Student: The target is a bacterial cupin domain-containing protein.

Target sequence: MRFNQGELLAQIEKLPEHSRFHYPLRHGSMKVGIYAPVGVDDQTPHKQDELYIIISGNGVFEQEGTSTPFAPGDVLFVKAGIAHRFAEFSEDFKTWVIFWGPDGGE

Starting nanobody sequence: QVQLVESGGGLVQPGGSLRLSCAASGRLSSRDVMNWVRQPPGKGLEWVSGISLKDGKTTYADSVEGRFTIIRDNDKKMVYLQMTSLKTEDTAVYYCARTDFEYMGMDYEGQGTQVTVSS

The predicted pose of the binder on its target:
């Protein structure tokens, strides 16, 4: 099973600006897709463990009061329940997102 | 929490039409977007169409634009997908989904409704 990045991004562009995400892979607890926010990332903590794998763009990632720059190819890990957000990001920011595991994390 | 129940699927020949229904129960917000998402055999979920509950604006995947129409009835808490000019590649399980901003995802906890387009 293969998911083409360009085809998925084309679908995401049709979504409202506050919902620019789609996760076409669902297997058990695992969800995989792309998040491409516009403007502000005001997400809330998630119940599952999460990875971001940066596709394009640059900016600042905030997690538990720590700010870290990010760049394409970076992998960012967030434990279930931990507050985080992309505090600043360029207009071309896009990332793979993977959720997995039980509510509350492993 | 929102519960979503899909219905209206069936077997139809190419060029045919179907109307899918989604009955929602529980709390919906004016910020919510209601969506149809489908899963073709052996493939991942594909977003099909969305409608804003605030202003009724609709969006469609390129593959269905001009053939499918998403419709809401806020009073009855219903969302519909009117499908026309159906093709074999439209064969899938169709899910109704609410955009979930908490998880950056969509809620689709229903069983879905099967649409099969075959001659």
């Amino acid at each position: 099973m293969r998911f083409n990045q360009g085809e998925l991004l084309a679908q995401i562009e049709k979504l409202p600006e506050h919902s620019r995400f789609h996760y076409p892979l669902r297997h058990g607890s695992m969800k995989v897709g792309i998040y491409a926010p516009v403007g502000v990332d005001d997400q809330t903590p998630h119940k599952q463990d999460e990875l971001y794998i940066i596709i394009s763009g640059n900016g600042v990632f905030e997690q538990e009061g720590t700010s870290t720059p990010f760049a394409p190819g970076d992998v960012l890990f967030v434990k279930a329940g931990i507050a985080h957000r992309f505090a600043e990001f360029s207009e071309d920011f896009k990332t793979w997102v993977i959720f997995w595991g039980p509510d509350g994390g492993e | 929490q929102v519960q979503l129940v899909e219905s209206g699927g069936g077997l139809v020949q190419p060029g045919g039409s179907l109307r899918l229904s989604c009955a929602a129960s529980g709390r919906l917000s004016s910020r919510d977007v209601m969506n149809w998402v489908r899963q073709p055999p052996g493939k991942g979920l594909e977003w099909v169409s969305g409608i804003s509950l605030k202003d009724g604006k609709t969006t469609y995947a390129d593959s269905v634009e001009g053939r499918f129409t998403i419709i809401r009835d806020n009073d009855k808490k219903m969302v519909y997908l009117q499908m026309t000019s159906l093709k074999t590649e439209d064969t899938a399980v169709y899910y109704c989904a609410r955009t979930d901003f908490e998880y950056m995802g969509m809620d689709y906890e229903g069983q879905g409704t099967q649409v099969t387009v075959s001659s």

All structures and binding outcomes here are predictions from modelled interfaces, not measurements.

Would the binder mutation R31Q be worth keeping?

Tutor: Not especially; predicted binding barely changes. Binder position 31, numbered sequentially along the chain, lies in CDR1, the first binding loop. Neither arginine nor glutamine makes a lasting contact there, and the starting design remains the incumbent.

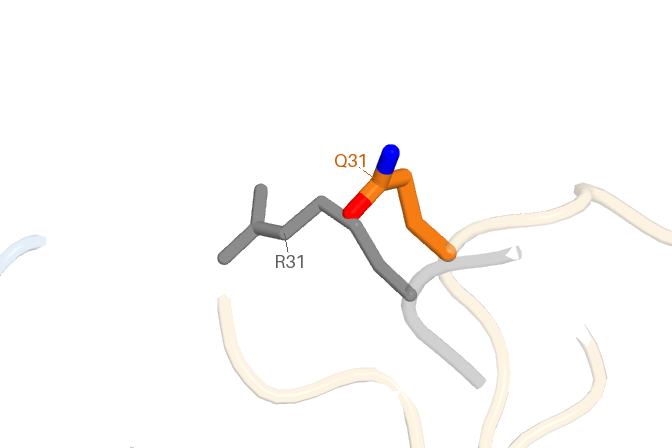
R31Q is shown with the old side chain gray and the new one orange; target residues, otherwise blue, are too distant to appear. Here and below, any dashes link polar atoms that lie close in one sampled model; some don't hold up in repeat predictions, and the text doesn't count them.

Student: After R31K+S52E, does binding go down?

Tutor: No, it is predicted to go up, and this variant becomes the incumbent. In CDR2, S52 has no stable partner, whereas E52 rests against target loop residue P16. K31 grazes target H18, while binder F101 loses its packing with target S19. Glutamate's longer reach may help, but the pair does not isolate either mutation.

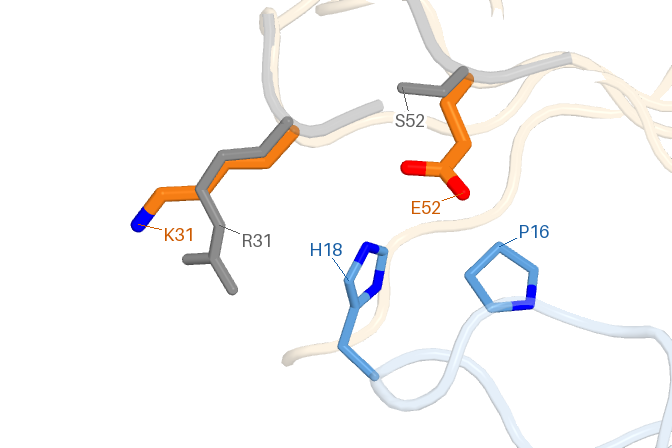
R31K+S52E is shown with target P16 and H18.

Student: Would K31S+E52G bind any differently from the incumbent?

Tutor: Yes, more weakly by prediction, so K31 and E52 stay. This variant has no reliable modelled placement, leaving its contacts unknown. The shorter residues may give up target H18 and P16, and glycine may loosen CDR2, but both ideas are inferences.

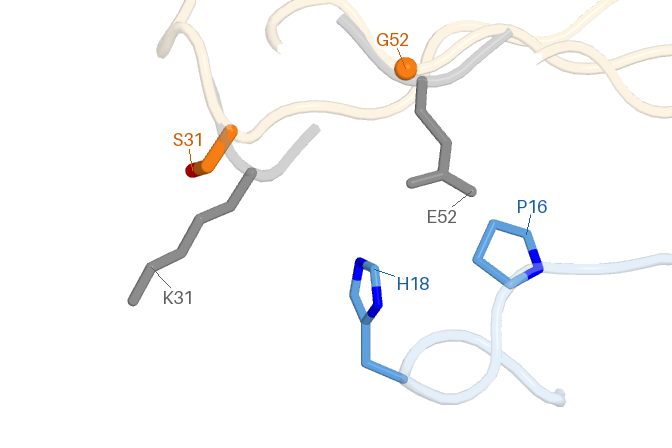
K31S+E52G is shown with target P16 and H18.

Student: Should K31R+M104G be considered a downgrade?

Tutor: Yes, a large predicted downgrade, and it is dropped. M104, in CDR3, nestles among target F21, Y35, Q43 and H46, and its backbone hydrogen-bonds to target Y23. The variant cannot be placed with confidence. Since the starting design tolerates R31, suspicion falls on glycine, which has no side chain to fill that pocket.

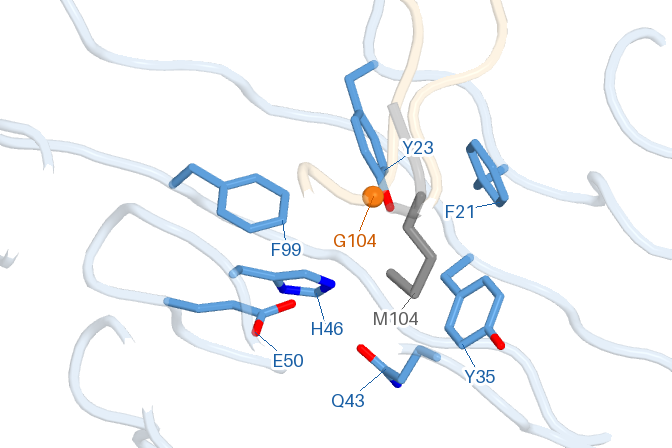
M104G is shown with target F21, Y23, Y35, Q43, H46, E50 and F99.

Student: If E102S were adopted, would it help binding?

Tutor: Not especially; computed binding hardly moves, so E102 stays. Both residues hydrogen-bond to target loop residue T44 through the CDR3 backbone, although serine lacks the backbone-to-backbone bond here. The side chain seems to matter little.

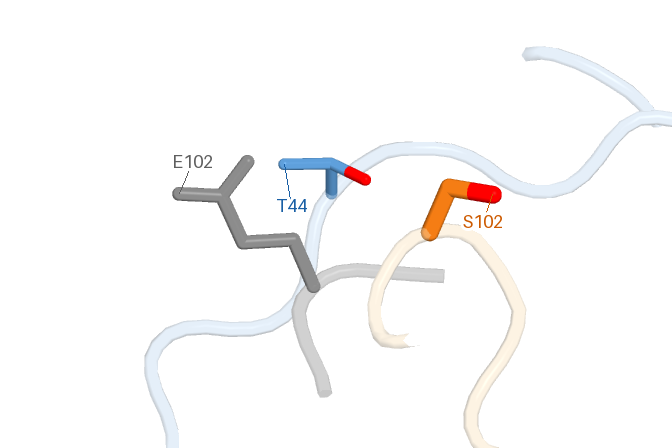
E102S is shown with target T44, the old binder overlaid on the new pose.

Student: Does binding drop after D100N?

Tutor: No, it stays level in the prediction, and D100 is retained. Either residue at this CDR3 position only brushes target F21, so the charge appears dispensable. Binder F101 regains its packing with target S19, without evident benefit.

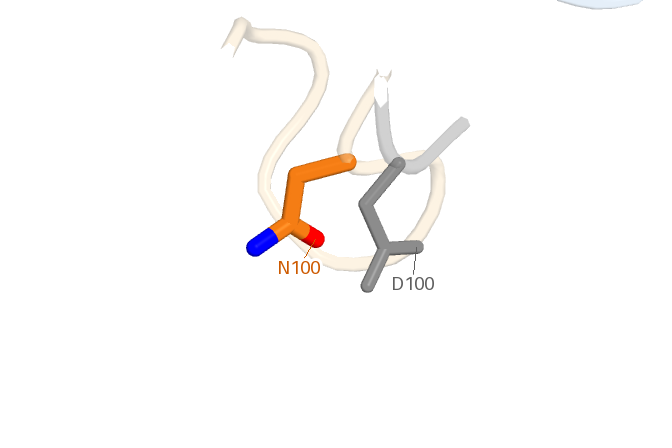
D100N is shown with no target residue near enough to draw.

Student: Would V33D+Y108A change how the binder holds the target?

Tutor: No, predicted strength is essentially the same, and neither is kept. In CDR1, V33 skims target P16, H18 and S19, while D33 packs against H18 and hydrogen-bonds to it. In CDR3, A108 gives up the tyrosine's packing against target R26. Backbone hydrogen bonds from binder W47 to target Q11 and binder Y103 to target H46 also disappear. Gains and losses may cancel.

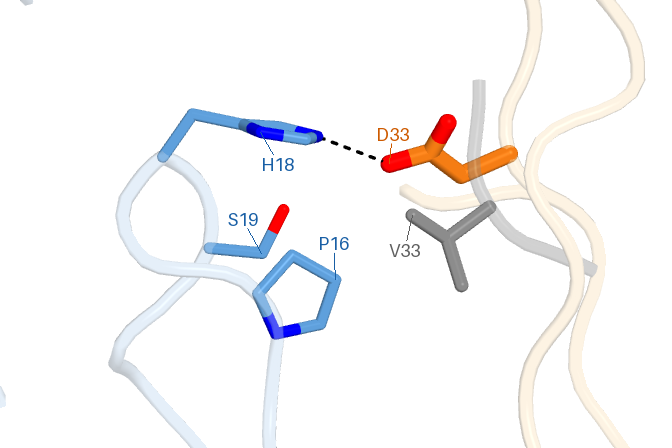
V33D is shown with target P16, H18 and S19.

Student: Is M106E a downgrade from the incumbent?

Tutor: No, a predicted upgrade, and it is carried forward. In CDR3, M106 makes only glancing contact with target F21, H22 and R26. E106 packs along target F21, H22 and Y23, hydrogen-bonds to H22 and the Y23 backbone, and bonds to R26 through its own backbone. Binder Y103 also gains packing with target T44. Glutamate probably suits this loop because it offers similar reach to methionine with much better hydrogen-bond acceptors.

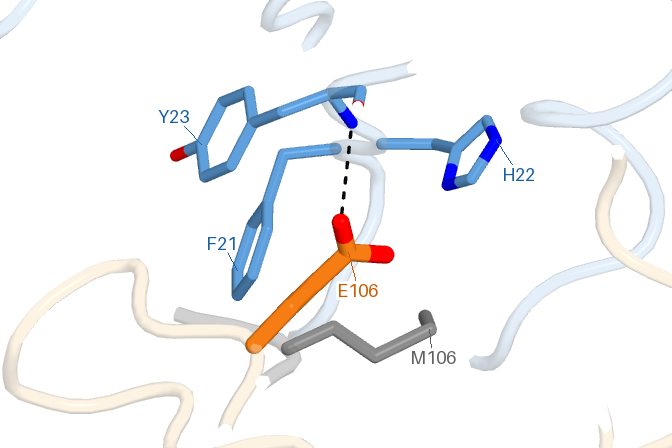
M106E is shown with target F21, H22 and Y23.

Student: Would V33P be worth adopting?

Tutor: Not especially; expected binding barely changes, so V33 stays. Valine lightly touches target P16 and S19, and proline only P16. This position seems too peripheral for the difference to matter.

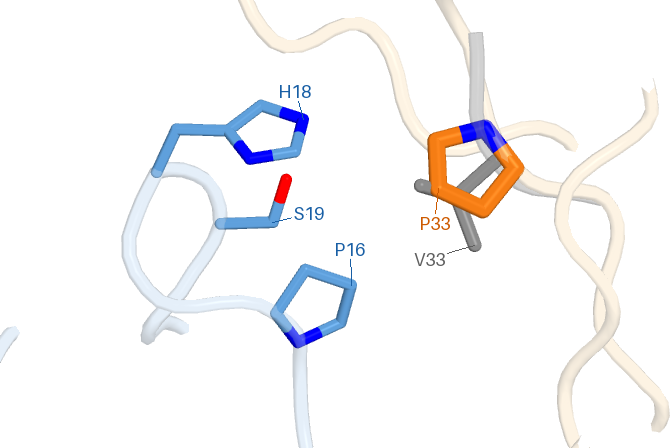
V33P is shown with target P16, H18 and S19.

Student: After M104N, does binding go down?

Tutor: Yes, it is predicted to fall, and M104 stays. Methionine lies against target F21, Y35, Q43, H46 and V97, whereas asparagine keeps only Q43 and loses the backbone bond to Y23. Packing also disappears between binder Y103 and target T44, and between binder E106 and target Y23. A shorter, polar side chain apparently fills this largely aromatic pocket poorly.

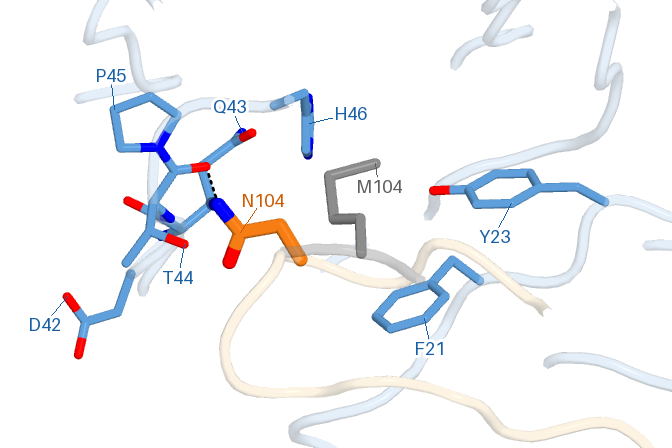
M104N is shown with target F21, Y23 and D42 through H46.

Student: Would Y103E+Y108R bind any differently from the incumbent?

Tutor: Yes, more strongly in the model, and both CDR3 mutations are kept. E103 preserves the backbone hydrogen bond to target H46 but loses the tyrosine's packing with target T44. R108 replaces packing against target R26 with a positive charge near that same arginine, normally an unfavorable arrangement. These contacts do not explain the gain, and neither mutation can be credited alone.

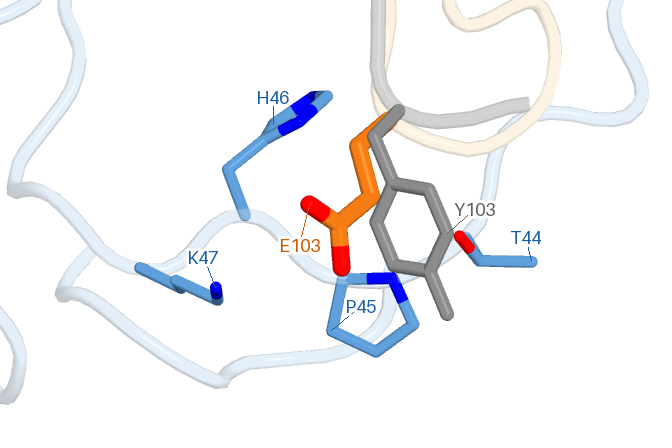
Y103E is shown with target T44, P45, H46 and K47.

Student: Should M104Y count as a downgrade?

Tutor: Yes, the predicted loss is large, so it is rejected. Tyrosine keeps most of methionine's partners, loses target V97, and adds packing with target Y23 and a hydrogen bond to the target Q43 backbone. However, binder E102, E103 and E106 lose hydrogen bonds to target T44, H46 and Y23, respectively. The bulky, rigid ring may fit only by displacing the surrounding loop.

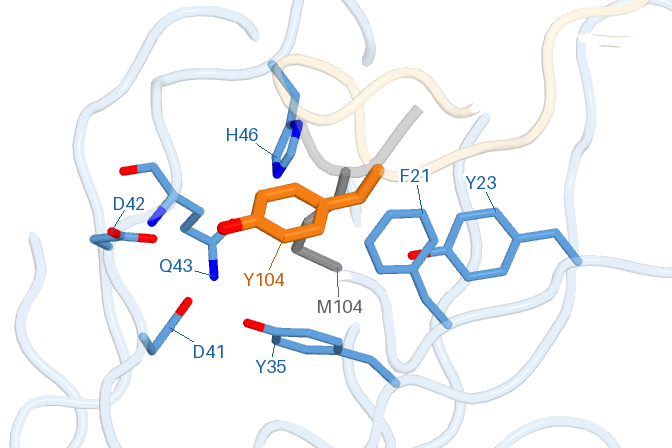
M104Y is shown with target F21, Y23, Y35, D41, D42, Q43 and H46.

Student: If G105Y+E106I were adopted, would it be worth keeping?

Tutor: No, predicted binding declines sharply, and the incumbent stands. G105 only grazes target F21, while Y105 leans on target Y23. I106 keeps the backbone bond to target R26 but loses glutamate's salt bridge to it, along with the packing and hydrogen bonds at H22 and Y23.

Elsewhere, binder T59 and E103 gain packing with target K14 and K47, respectively, and binder D107 forms a salt bridge with R26, while binder W47 loses its bond to target Q11. Losing the E106 network is a plausible cause, though the added bulk at 105 may contribute.

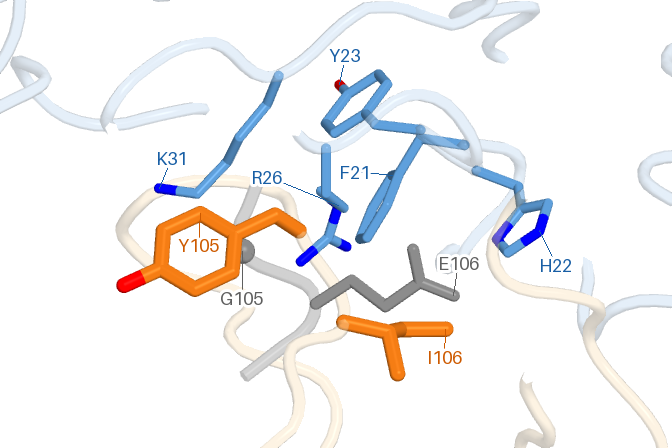
G105Y+E106I is shown with target F21, H22, Y23, R26 and K31.

Student: Does binding fall with F101P+G105S?

Tutor: No, it is computed to rise, making this the incumbent. P101 sits against target H18 as phenylalanine does, and S105 touches target F21 as lightly as glycine does, so the contacts offer no explanation. Both mutations restrict backbone freedom and might steady CDR3 in its bound shape, but their separate effects are unknown.

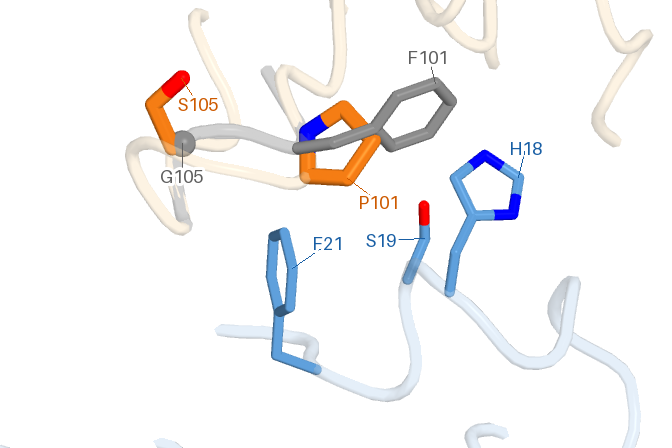
F101P+G105S is shown with target H18, S19 and F21.

Student: Would D100A+E102S leave binding any different?

Tutor: No, essentially no different by prediction, and neither is adopted. A100 skims target F21 just as aspartate does, and S102 keeps glutamate's backbone hydrogen bonds to target T44. Neither acidic side chain appears necessary.

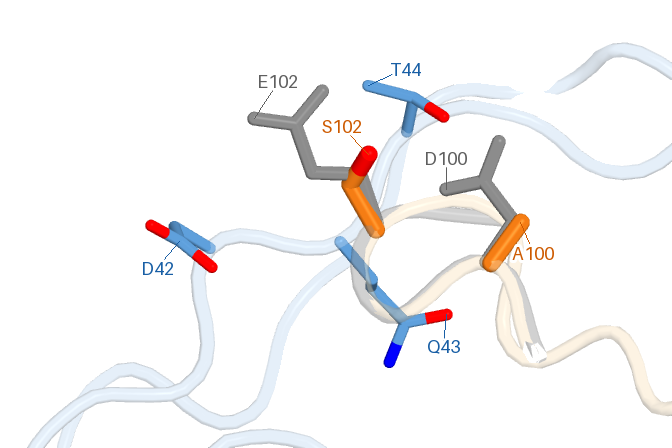
D100A+E102S is shown with target D42, Q43 and T44.

Student: Is E102S alone a downgrade from this incumbent?

Tutor: No, it is a predicted lateral move, so E102 remains. The backbone bonds to target T44 persist, and binder E52 gains packing with target H18. Again, position 102 seems to work through its main chain.

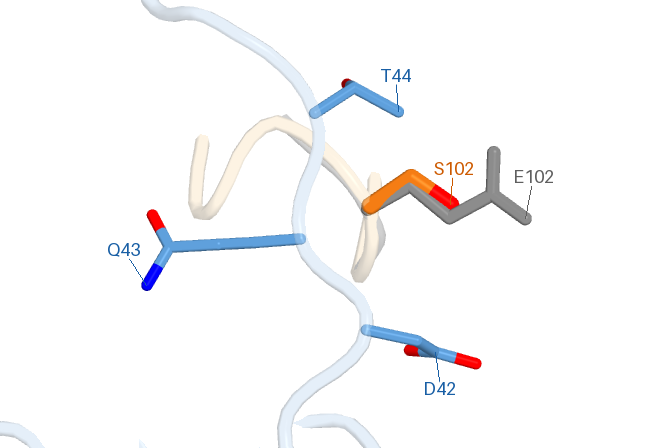
E102S is shown with target D42, Q43 and T44.

Student: Would E106D be worth keeping?

Tutor: No, modelled binding declines, and E106 stays. Aspartate retains the salt bridge with target R26 but loses the backbone bond to it, plus the packing and hydrogen bonds at target H22 and Y23. Charge alone seems insufficient: one methylene shorter, the side chain probably cannot reach those loop partners.

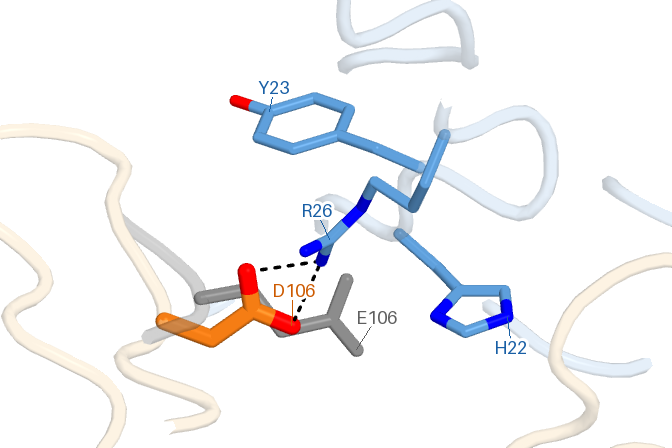
E106D is shown with target H22, Y23 and R26.

Student: After P101E+M104H, does binding go down?

Tutor: Yes, steeply in the prediction, so both are discarded. E101 keeps proline's packing with target H18 and adds a hydrogen bond to it. H104 retains methionine's contacts and adds hydrogen bonds to target Y35 and D41. The contacts alone do not explain the loss. Burying a polar ring or giving up proline's rigidity may cost more than the new bonds repay.

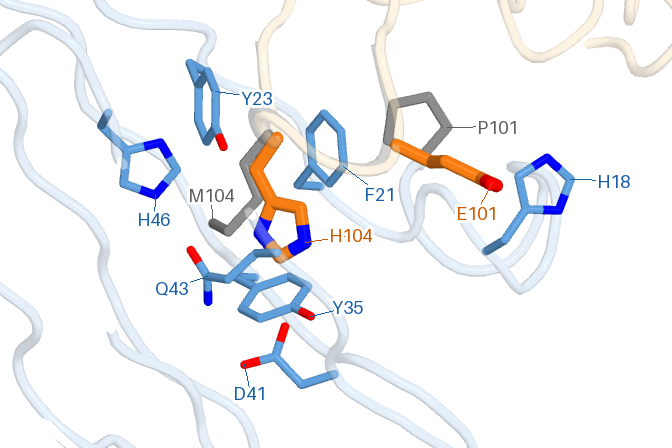
P101E+M104H is shown with target H18, F21, Y23, Y35, D41, Q43 and H46.

Student: Which design is best overall?

Tutor: The incumbent carrying R31K+S52E+F101P+Y103E+G105S+M106E+Y108R. It is predicted to bind far better than the start, and its interface is modelled with confidence.

Final sequence: QVQLVESGGGLVQPGGSLRLSCAASGRLSSKDVMNWVRQPPGKGLEWVSGIELKDGKTTYADSVEGRFTIIRDNDKKMVYLQMTSLKTEDTAVYYCARTDPEEMSEDREGQGTQVTVSS

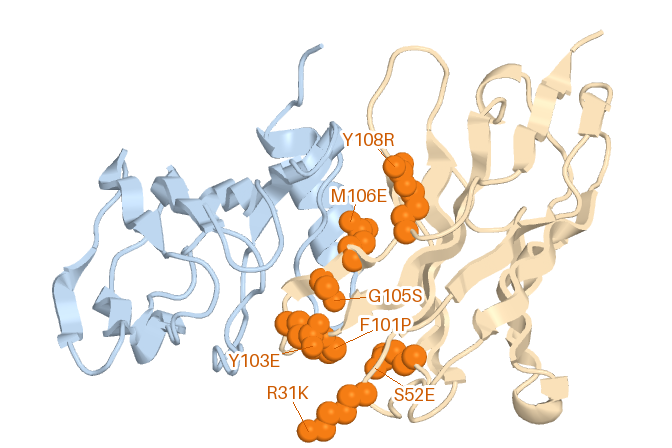
The whole final complex is shown with the target pale blue, the binder pale orange and side chains that differ from the start as orange spheres.

Student: What does this target want from a binder?

Tutor: The predictions favor a CDR3 anchored at binder positions 104 and 106. At 104, flexible, hydrophobic methionine suits the pocket between target strand residue Y35 and loop residues F21, Q43 and H46. At 106, glutamate has both the length and the charge to link target H22, Y23 and R26.

Around these anchors, the backbones of binder 102 and 103 bond to target T44 and H46, with serine serving as well as glutamate at 102. The binder framework contributes too, although no variant tests it: L45 meets target H22, P24 and R26, W47 meets target Q11, K14, L15 and H22, and D62 forms a salt bridge with target K14.

The predictions also favor binder K31 with E52, E103 with R108, and P101 with S105, each supported only as a pair. Binder positions 33 and 100 appear tolerant of the mutations tried.

They argue against shrinking 104, making it polar or giving it a ring, and against shortening 106 or making it hydrophobic. Extra hydrogen bonds do not by themselves promise better predicted binding, so judge each one alongside the fit of the whole loop.